The target was a UspA domain-containing protein from Caldisericota, a member of the universal stress protein family, and the sequence used may represent a single domain of it. The site comprised a strand and the loop following it, together with neighbouring helices and loops, and it mixed hydrophobic side chains with charges of both signs. The binder was a nanobody of 113 residues, numbered sequentially along the chain rather than by an antibody scheme. All structures and all statements about binding here came from computation, not from experiment.

Target sequence: MFKVIILSYDFSKFSEMAIPYVKEFRNFGTEKVILVTALEYEGLSARLVSRSVELSEYKENTIKRLEPVKKEFEEVGLDVGVFVEYGIASEIIVKEAIEEKAGLIIMGALGSGLASNLLGSTVQNVLKISPVPVFIVPAK

Starting nanobody: DVQLVESGGGLVQPGGSLRLSCAASESSFSGFFMAWYRQGPGEQRELVAVITANGNAGYADSVKGRFTISRDNAKNMVYLLMSNLRPEDTAVYYCNRLGSSPWGQGTQVTVSS

The predicted pose of the binder on its target:
């Protein structure tokens, strides 16, 4: 059931806090984790859109920034996929889960952007549209 | 498992117009930023236009004011309306998610008298 899982990862401390929980899913038969990072619109100003090299480099640099996390999971025997795309985070996360036939999405409760009072907007939107269970790692 | 198919290219005279279409076999465009690229004879592939998930558009300087990118998420389509075409617009045009590979076959646009 949990052979393939998604970890939504935005480089925040909250997504980092999810890493030990992903490792624990080895004990429940997890064989593969897919790291999903969305590059959202606010990184694409009108000036940045006219510079295609910067857009490709940003995506490549993000993939490189995921390498330490990828290696950490590989060291515990997980296969690791990486999926970095420009778009709306919640839609990208759910679509990758469907495409890879993942049985679970793991997310931190908060992200790199917003406060505070409840769940981050990406988590809220994933919960509205996910066809699979969502494991939310608390901020505290 | 998503395949992108470009269409709508052809031979057109300078000053003419074409509308290119990009279709996916499944509803995978929603949520992604999409782009049109082109590659002319002996040239490197270049970004022509980008459309965000919410419909905001950006253009290369060489086509600004002449080309319009649009999307229809319900039909899973992305379009490039090209107006006032010039011989230097001659290229194979490709659509894809922004910054992604691999590439489809593209659609040939030839601007010649």
């Amino acid at each position: 059931m949990f052979k393939v899982i998604i970890l939504s990862y935005d480089f925040s401390k909250f997504s980092e806090m999810a890493i030990p929980y992903v490792k624990e899913f080895r004990n429940f038969g997890t064989e593969k984790v897919i790291l999903v990072t969305a590059l959202e619109y606010e990184g694409l100003s009108a000036r940045l859109v006219s510079r295609s090299v910067e857009l490709s480099e940003y995506k490549e640099n993000t993939i490189k920034r995921l390498e330490p996390v990828k290696k950490e999971f590989e060291e515990v025997g997980l296969d690791v996929g990486v999926f970095v795309e420009y778009g709306i985070a919640s839609e990208i996360i759910v679509k990758e889960a469907i495409e890879e036939k993942a049985g679970l999405i793991i997310m931190g409760a908060l992200g790199s952007g917003l406060a505070s009072n409840l769940l981050g907007s990406t988590v809220q939107n994933v919960l509205k549209i996910s066809p699979v269970p969502v494991f939310i790692v608390p901020a505290k | 498992d998503v395949q992108l198919v470009e269409s709508g290219g052809g031979l057109v005279q300078p000053g003419g117009s074409l509308r290119l279409s990009c279709a996916a076999s499944e509803s995978s465009f929603s949520g992604f930023f999409m782009a049109w690229y082109r590659q002319g004879p002996g040239e490197q592939r270049e970004l022509v236009a980008v459309i965000t998930a919410n419909g905001n558009a950006g253009y290369a300087d060489s086509v600004k004011g002449r080309f319009t990118i649009s999307r229809d998420n319900a039909k899973n389509m992305v379009y490039l309306l090209m107006s006032n075409l010039r011989p230097e617009d001659t290229a194979v045009y490709y659509c894809n998610r922004l910054g992604s590979s691999p590439w489809g076959q593209g659609t040939q646009v030839t601007v010649s008298s």

In the starting model, the backbone of the nanobody's CDR1 hydrogen-bonded to target Tyr86, Ile88, Glu91 and Lys95, while its Phe32 and Phe33 packed along the strand and loop. CDR2 touched target Val49 and Ile88, and CDR3 reached target Leu55, Lys59, Glu85 and Tyr86. Each mutant was made from, and compared with, the best design up to that point, called the parent sequence.

The first mutant carried lysine in place of Arg97, in CDR3, and was predicted to bind about as tightly as the parent sequence. Like arginine, the lysine packed against target Glu85 and formed a salt bridge with it, suggesting that either long, positive side chain could serve. Arginine was retained.

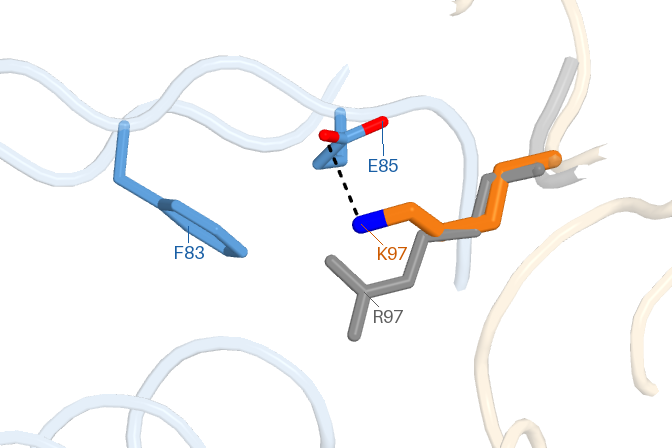
Lysine in place of Arg97 near target Phe83 and Glu85, with the old side chain in gray, the new one in orange and target residues in blue. Each close-up shows one of several predicted models, with close polar atoms joined by dashes; the discussion ignores those that don't recur across predictions.

Methionine in place of Phe32, in CDR1, was predicted to be neutral and was not adopted. It preserved the packing on target Phe83, Glu85 and Ile92 and also reached Lys95. Elsewhere, binder Ala60 met target Val49, while binder Ser30 lost its backbone hydrogen bond to Lys95. The patch apparently accepted a flexible hydrophobic chain as readily as a ring.

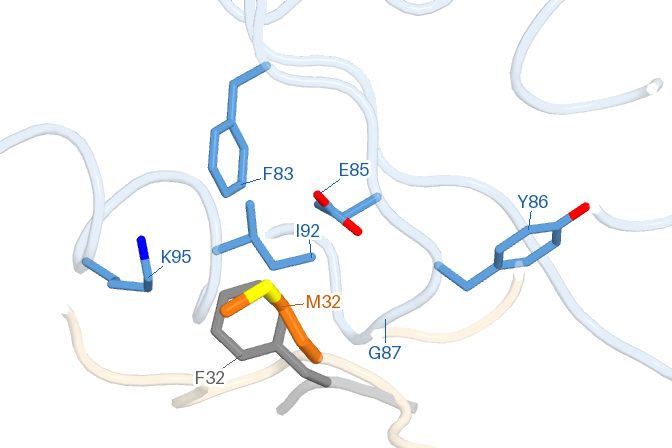
Methionine in place of Phe32, with target Phe83, Glu85, Ile92 and Lys95.

With lysine in place of Gly99, in CDR3, the modelled interaction got weaker, so glycine stayed. The glycine had lain at the fringe of target Ser56 and Lys59, and the lysine only grazed Ser56. Target Lys59 exchanged its hydrogen bond with binder Ser100 for one with the backbone of binder Leu98. A long, positive side chain may have been unwelcome so near a target lysine.

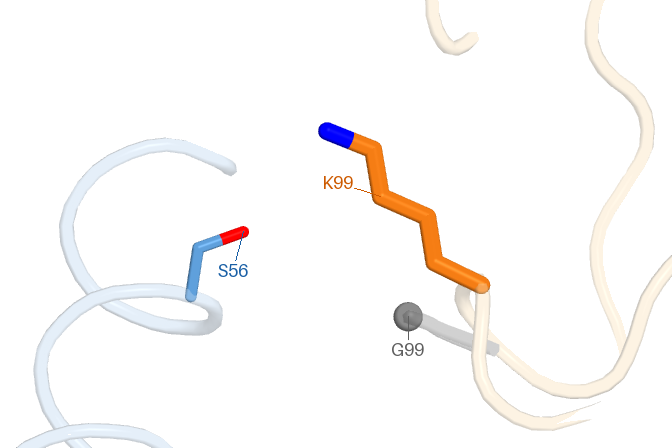
Lysine in place of Gly99 near target Ser56, with the old binder superimposed on the new pose.

Tyrosine in place of Ser30, in CDR1, was predicted to be deleterious and was set aside. The serine's backbone hydrogen bond to target Lys95 disappeared, and the ring made only glancing contact with Glu91 and Lys95. New packing between binder Tyr37 and target Ser52 did not compensate. This charged helix face seemed to offer little to a bulky aromatic group.

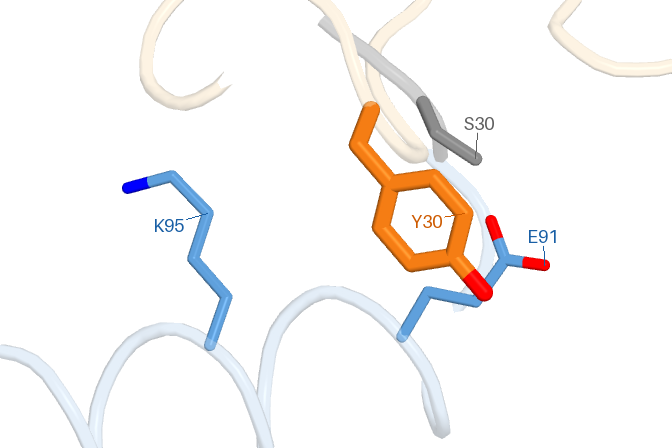
Tyrosine in place of Ser30, beside target Glu91 and Lys95.

A mutant combining tryptophan in place of Phe33, in CDR1, with aspartate in place of Gly58, in CDR2, was predicted to bind more tightly and became the parent sequence. Tryptophan kept the backbone pairing with target Tyr86 and the packing on Tyr86 and Gly87, and its larger ring extended to Leu48. Whereas glycine had scarcely reached target Val49, aspartate packed against Arg47, Leu48 and Val49 and hydrogen-bonded to the backbone of the latter two. A carboxylate is well suited to the exposed amide groups at the start of a helix. Binder Arg97 also gained packing on target Phe83, and the backbone of binder Leu98 bonded to target Lys59. Because the edits arrived together, neither could be credited alone.

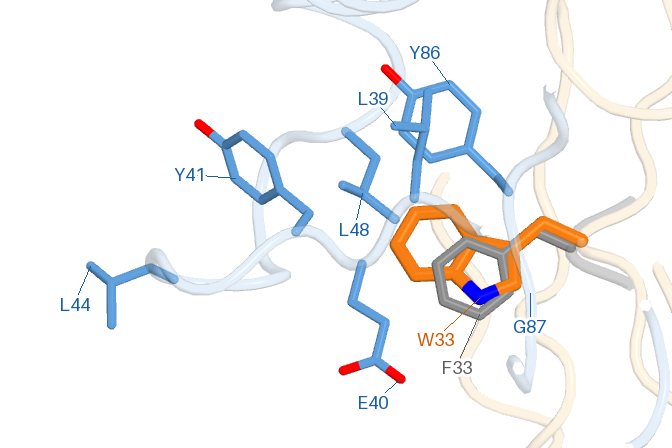
Tryptophan in place of Phe33, with target residues including Tyr41, Leu48, Tyr86 and Gly87.

Lysine in place of Tyr59, in CDR2, left the modelled interaction essentially unchanged. The tyrosine had only brushed target Val49, and the lysine made a backbone hydrogen bond to target Arg47. Neither side chain appeared to contribute much, and the parent sequence stood.

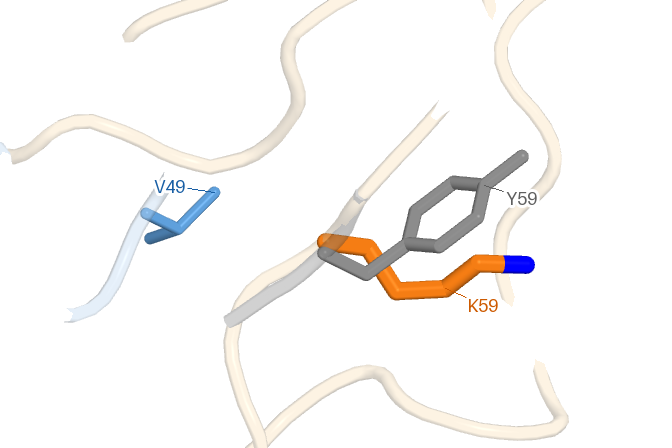
Lysine in place of the binder's Tyr59, near target Val49.

The modelled interaction got weaker when tyrosine in place of Ser30 was paired with threonine in place of Ser100, in CDR3, and neither edit was kept. In this parent sequence, Ser30 hydrogen-bonded to target Glu91 and Lys95, whereas tyrosine merely packed on Glu91. Threonine maintained the hydrogen bond from Ser100 to target Glu85 but reduced the one with Lys59 to packing. Binder Gly31 also lost its bond to Glu91, and binder Arg97 its packing on Phe83 and Glu85. The result agreed with that for tyrosine alone, although the threonine's share could not be separated.

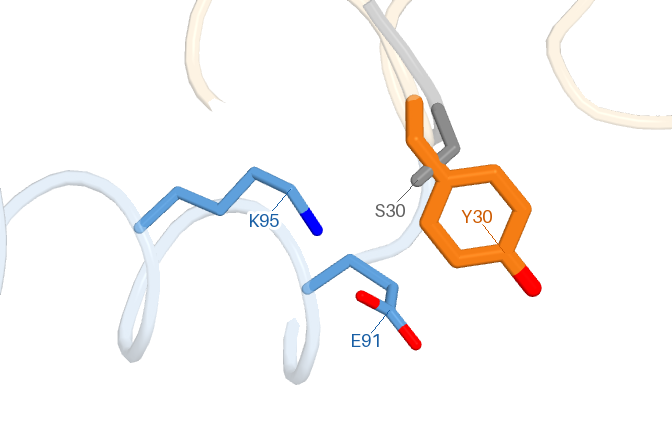
Tyrosine in place of Ser30 in the double mutant, with target Glu91 and Lys95.

Lysine in place of Arg97, tested on the updated parent sequence, was predicted to be neutral. The salt bridge to target Glu85 persisted, packing on Phe83 was lost, and binder Val50 gained contact with target Leu48. The charge pair therefore seemed more important than arginine's extra packing. Arginine again remained.

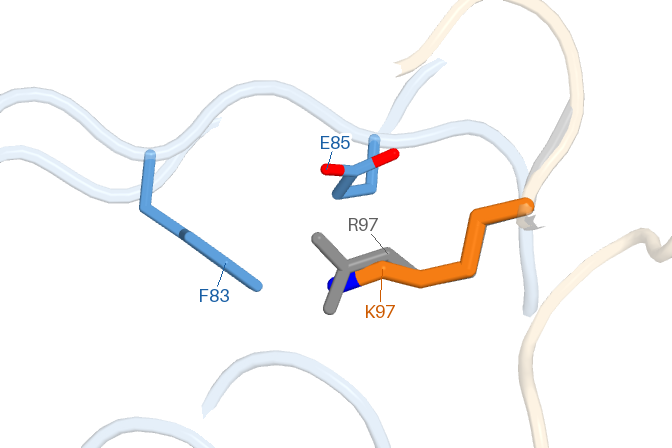
Lysine in place of Arg97 in the updated parent sequence, with target Phe83 and Glu85.

Lysine in place of Asp58, together with tyrosine in place of Gly99, gave a mutant predicted to bind more weakly, which was discarded. The lysine lay against target Leu44 and Ser45, giving up the aspartate's packing and its hydrogen bonds to the backbone of Leu48 and Val49, which an ammonium group could not accept. Binder Trp33 lost Leu48 as well. The tyrosine kept the glycine's backbone bond to target Lys59, packed on Ser52, Leu55 and Ser56, and hydrogen-bonded to Ser52. Either the losses around position 58 outweighed these additions or the ring was itself a poor fit.

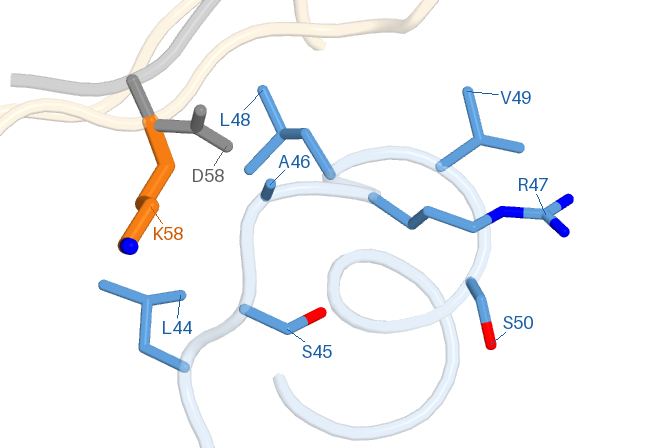
Lysine in place of Asp58, with the target segment from Leu44 to Ser50.

Glutamate in place of Leu98, in CDR3, was predicted to be strongly deleterious and was rejected. Leucine had packed on target Tyr86 while its backbone bonded to Lys59. The mutant could not be placed reliably on the target, so its contacts were unknown. Plausibly, a charge was costly against this aromatic surface, especially with target Glu85 nearby.

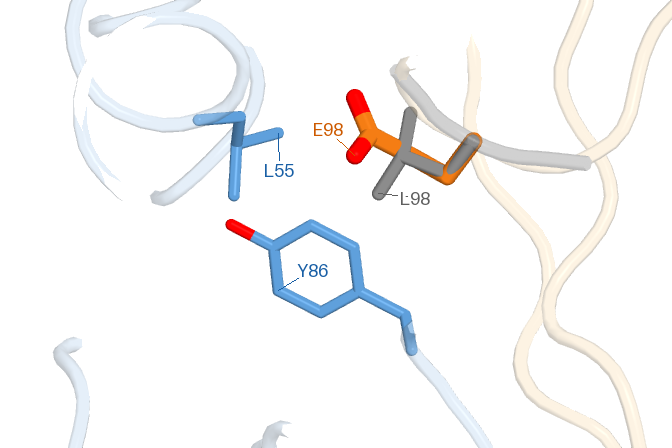
Glutamate in place of Leu98, with target Leu55 and Tyr86.

With leucine in place of Phe32, the modelled interaction got stronger, and this mutant became the parent sequence. Leucine packed on the same target residues as phenylalanine had: Phe83, Glu85, Ile92 and Lys95. Around it, binder Ser27 and the backbone of Ser28 gained hydrogen bonds to target Glu99, and binder Leu98 packed on Leu55. Binder Ser30 meanwhile lost its bonds to Lys95, and Arg97 its contact with Phe83. The compact, branched side chain may have let CDR1 settle better against the helix than phenylalanine or methionine did, but the contacts alone did not establish this.

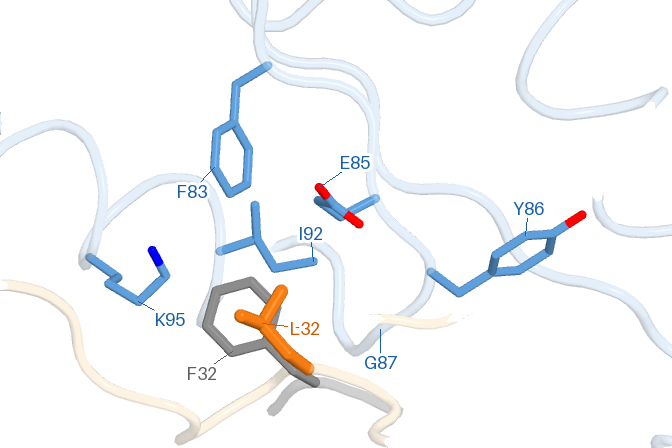
Leucine in place of Phe32, with target Phe83, Glu85, Ile92 and Lys95.

Threonine in place of Ser30 made no appreciable difference to predicted binding and was not carried forward. The serine's hydrogen bond to target Glu91 gave way to marginal contact with Glu91 and Lys95. That bond thus appeared dispensable, and the earlier cost of tyrosine more likely reflected its bulk.

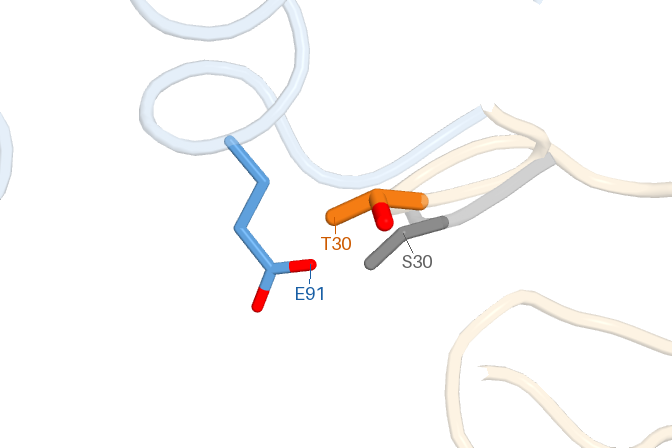
Threonine in place of Ser30, near target Glu91.

The mutant with leucine in place of Gly31, in CDR1, was predicted to bind far more weakly and was dropped. Leucine packed on target Glu91, Ile92 and Lys95, but the glycine's backbone hydrogen bonds to Ile88 and Glu91 were gone. Binder Ser28 and Ser30 lost hydrogen bonds too, although Ser27 gained one, and binder Glu26 came near the like charges of target Glu96 and Glu99. The absence of a side chain had probably allowed the loop its close approach.

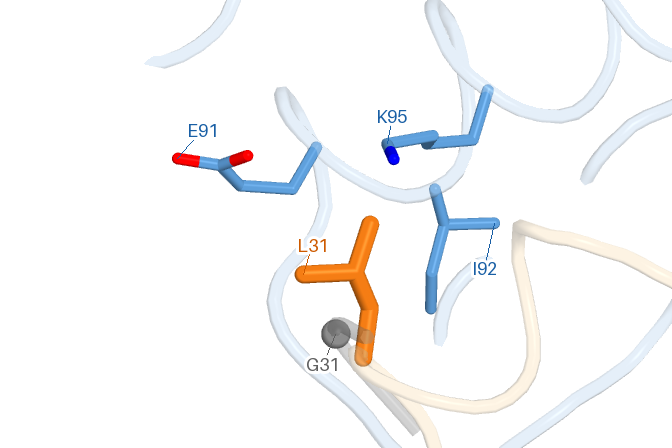
Leucine in place of Gly31, with target Glu91, Ile92 and Lys95.

Serine in place of Glu26, in CDR1, was predicted to be neutral, leaving the parent sequence as it was. The glutamate had been only just within reach of target Glu99, and the serine made no persistent contact. Removing a negative charge at this edge evidently relieved little repulsion.

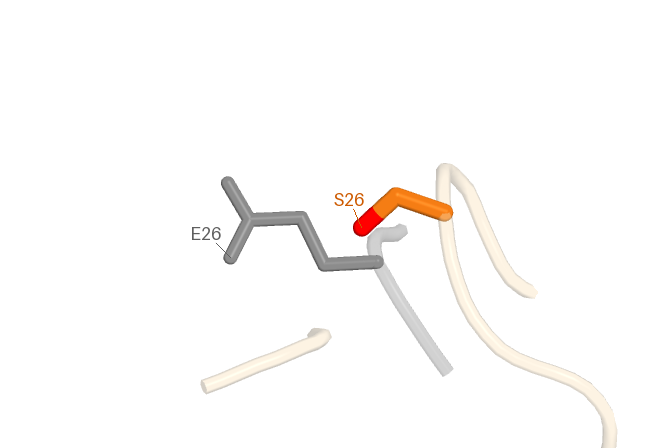
Serine in place of Glu26, with no target residue near enough to be drawn.

Alanine in place of Gly99 was predicted to be beneficial and entered the parent sequence. Glycine had made only slight contact with target Ser56 and Lys59, whereas alanine packed on Ser56 and hydrogen-bonded through its backbone to Lys59. Binder Leu98 lost its packing on Leu55. A methyl group may have filled a small gap and steadied the loop without the bulk of lysine or tyrosine.

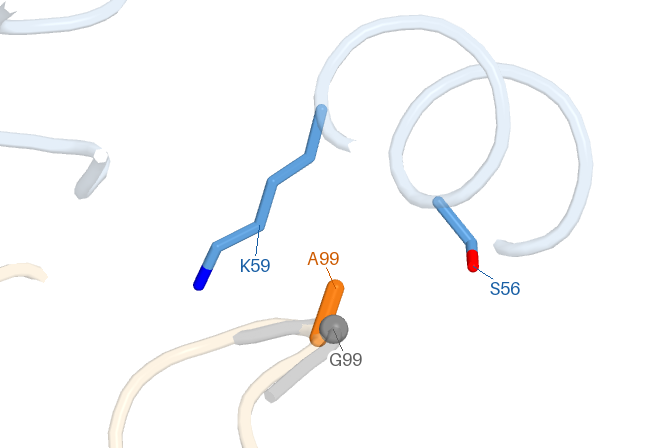
Alanine in place of Gly99, with target Ser56 and Lys59.

Aspartate in place of Arg97 made the modelled interaction much weaker, and arginine was kept. No dependable pose emerged for this mutant. The edit removed the salt-bridge partner of target Glu85 and presumably set like charges side by side. Given the tolerance of lysine, positive charge appeared to be the essential feature.

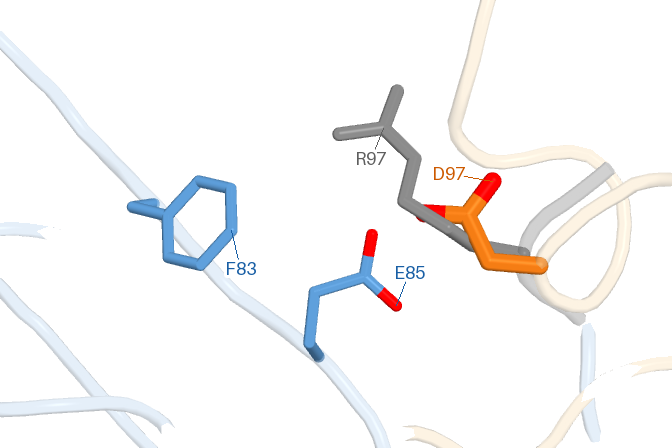
Aspartate in place of Arg97, with target Phe83 and Glu85.

Alanine in place of Leu32 was predicted to weaken binding greatly and was not retained. The packing on target Phe83, Glu85 and Ile92 vanished, leaving faint contact with Tyr86 and Gly87. Binder Ser28 also lost its hold on target Lys95 and Glu99, and new packing by binder Ser27, Ser30 and Arg97 did not make up the difference. Alanine was probably too short to cover the patch that phenylalanine, methionine and leucine had all reached.

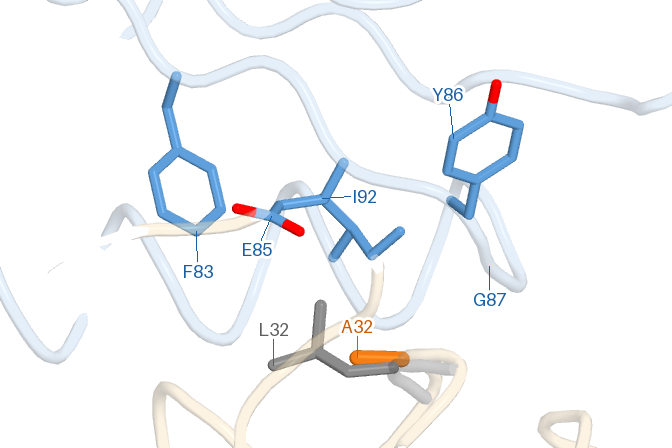
Alanine in place of Leu32, with target Phe83, Glu85, Tyr86, Gly87 and Ile92.

The best design overall carried leucine in place of Phe32, tryptophan in place of Phe33, aspartate in place of Gly58 and alanine in place of Gly99. It was predicted to bind far more tightly than the starting nanobody, and its interface was modelled with confidence.

Final nanobody: DVQLVESGGGLVQPGGSLRLSCAASESSFSGLWMAWYRQGPGEQRELVAVITANGNADYADSVKGRFTISRDNAKNMVYLLMSNLRPEDTAVYYCNRLASSPWGQGTQVTVSS

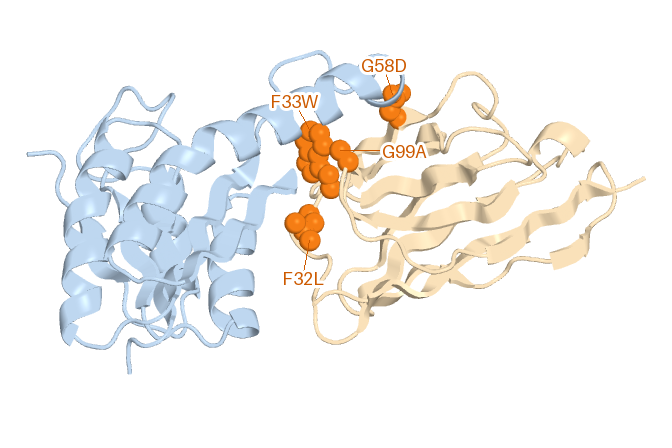
The whole final complex, with the target in pale blue, the binder in pale orange and the side chains that differ from the start as orange spheres.

Taken together, the predictions favored a binder whose CDR1 backbone lay close against target Tyr86, Ile88 and Glu91. This called for glycine at binder position 31, a small residue at 30, and a substantial hydrophobic side chain at 32, preferably leucine, over target Phe83 and Ile92. Tryptophan at 33 and aspartate at 58 were favored as a pair, the ring covering target Leu48 and Tyr86 and the carboxylate meeting the backbone of Leu48 and Val49. In CDR3, the models favored a positive charge at 97 for target Glu85, leucine at 98 against Tyr86, and alanine at 99 beside Ser56, with binder Ser100 bonding to target Lys59 and Glu85. Binder positions 26 and 59 tolerated the edits tried. The features to avoid, by these predictions, were bulk at 30 or 31, a very short side chain at 32, negative charge at 97 or 98, and lysine at 99, whether lysine at 58 or tyrosine at 99 was harmful alone remaining unresolved.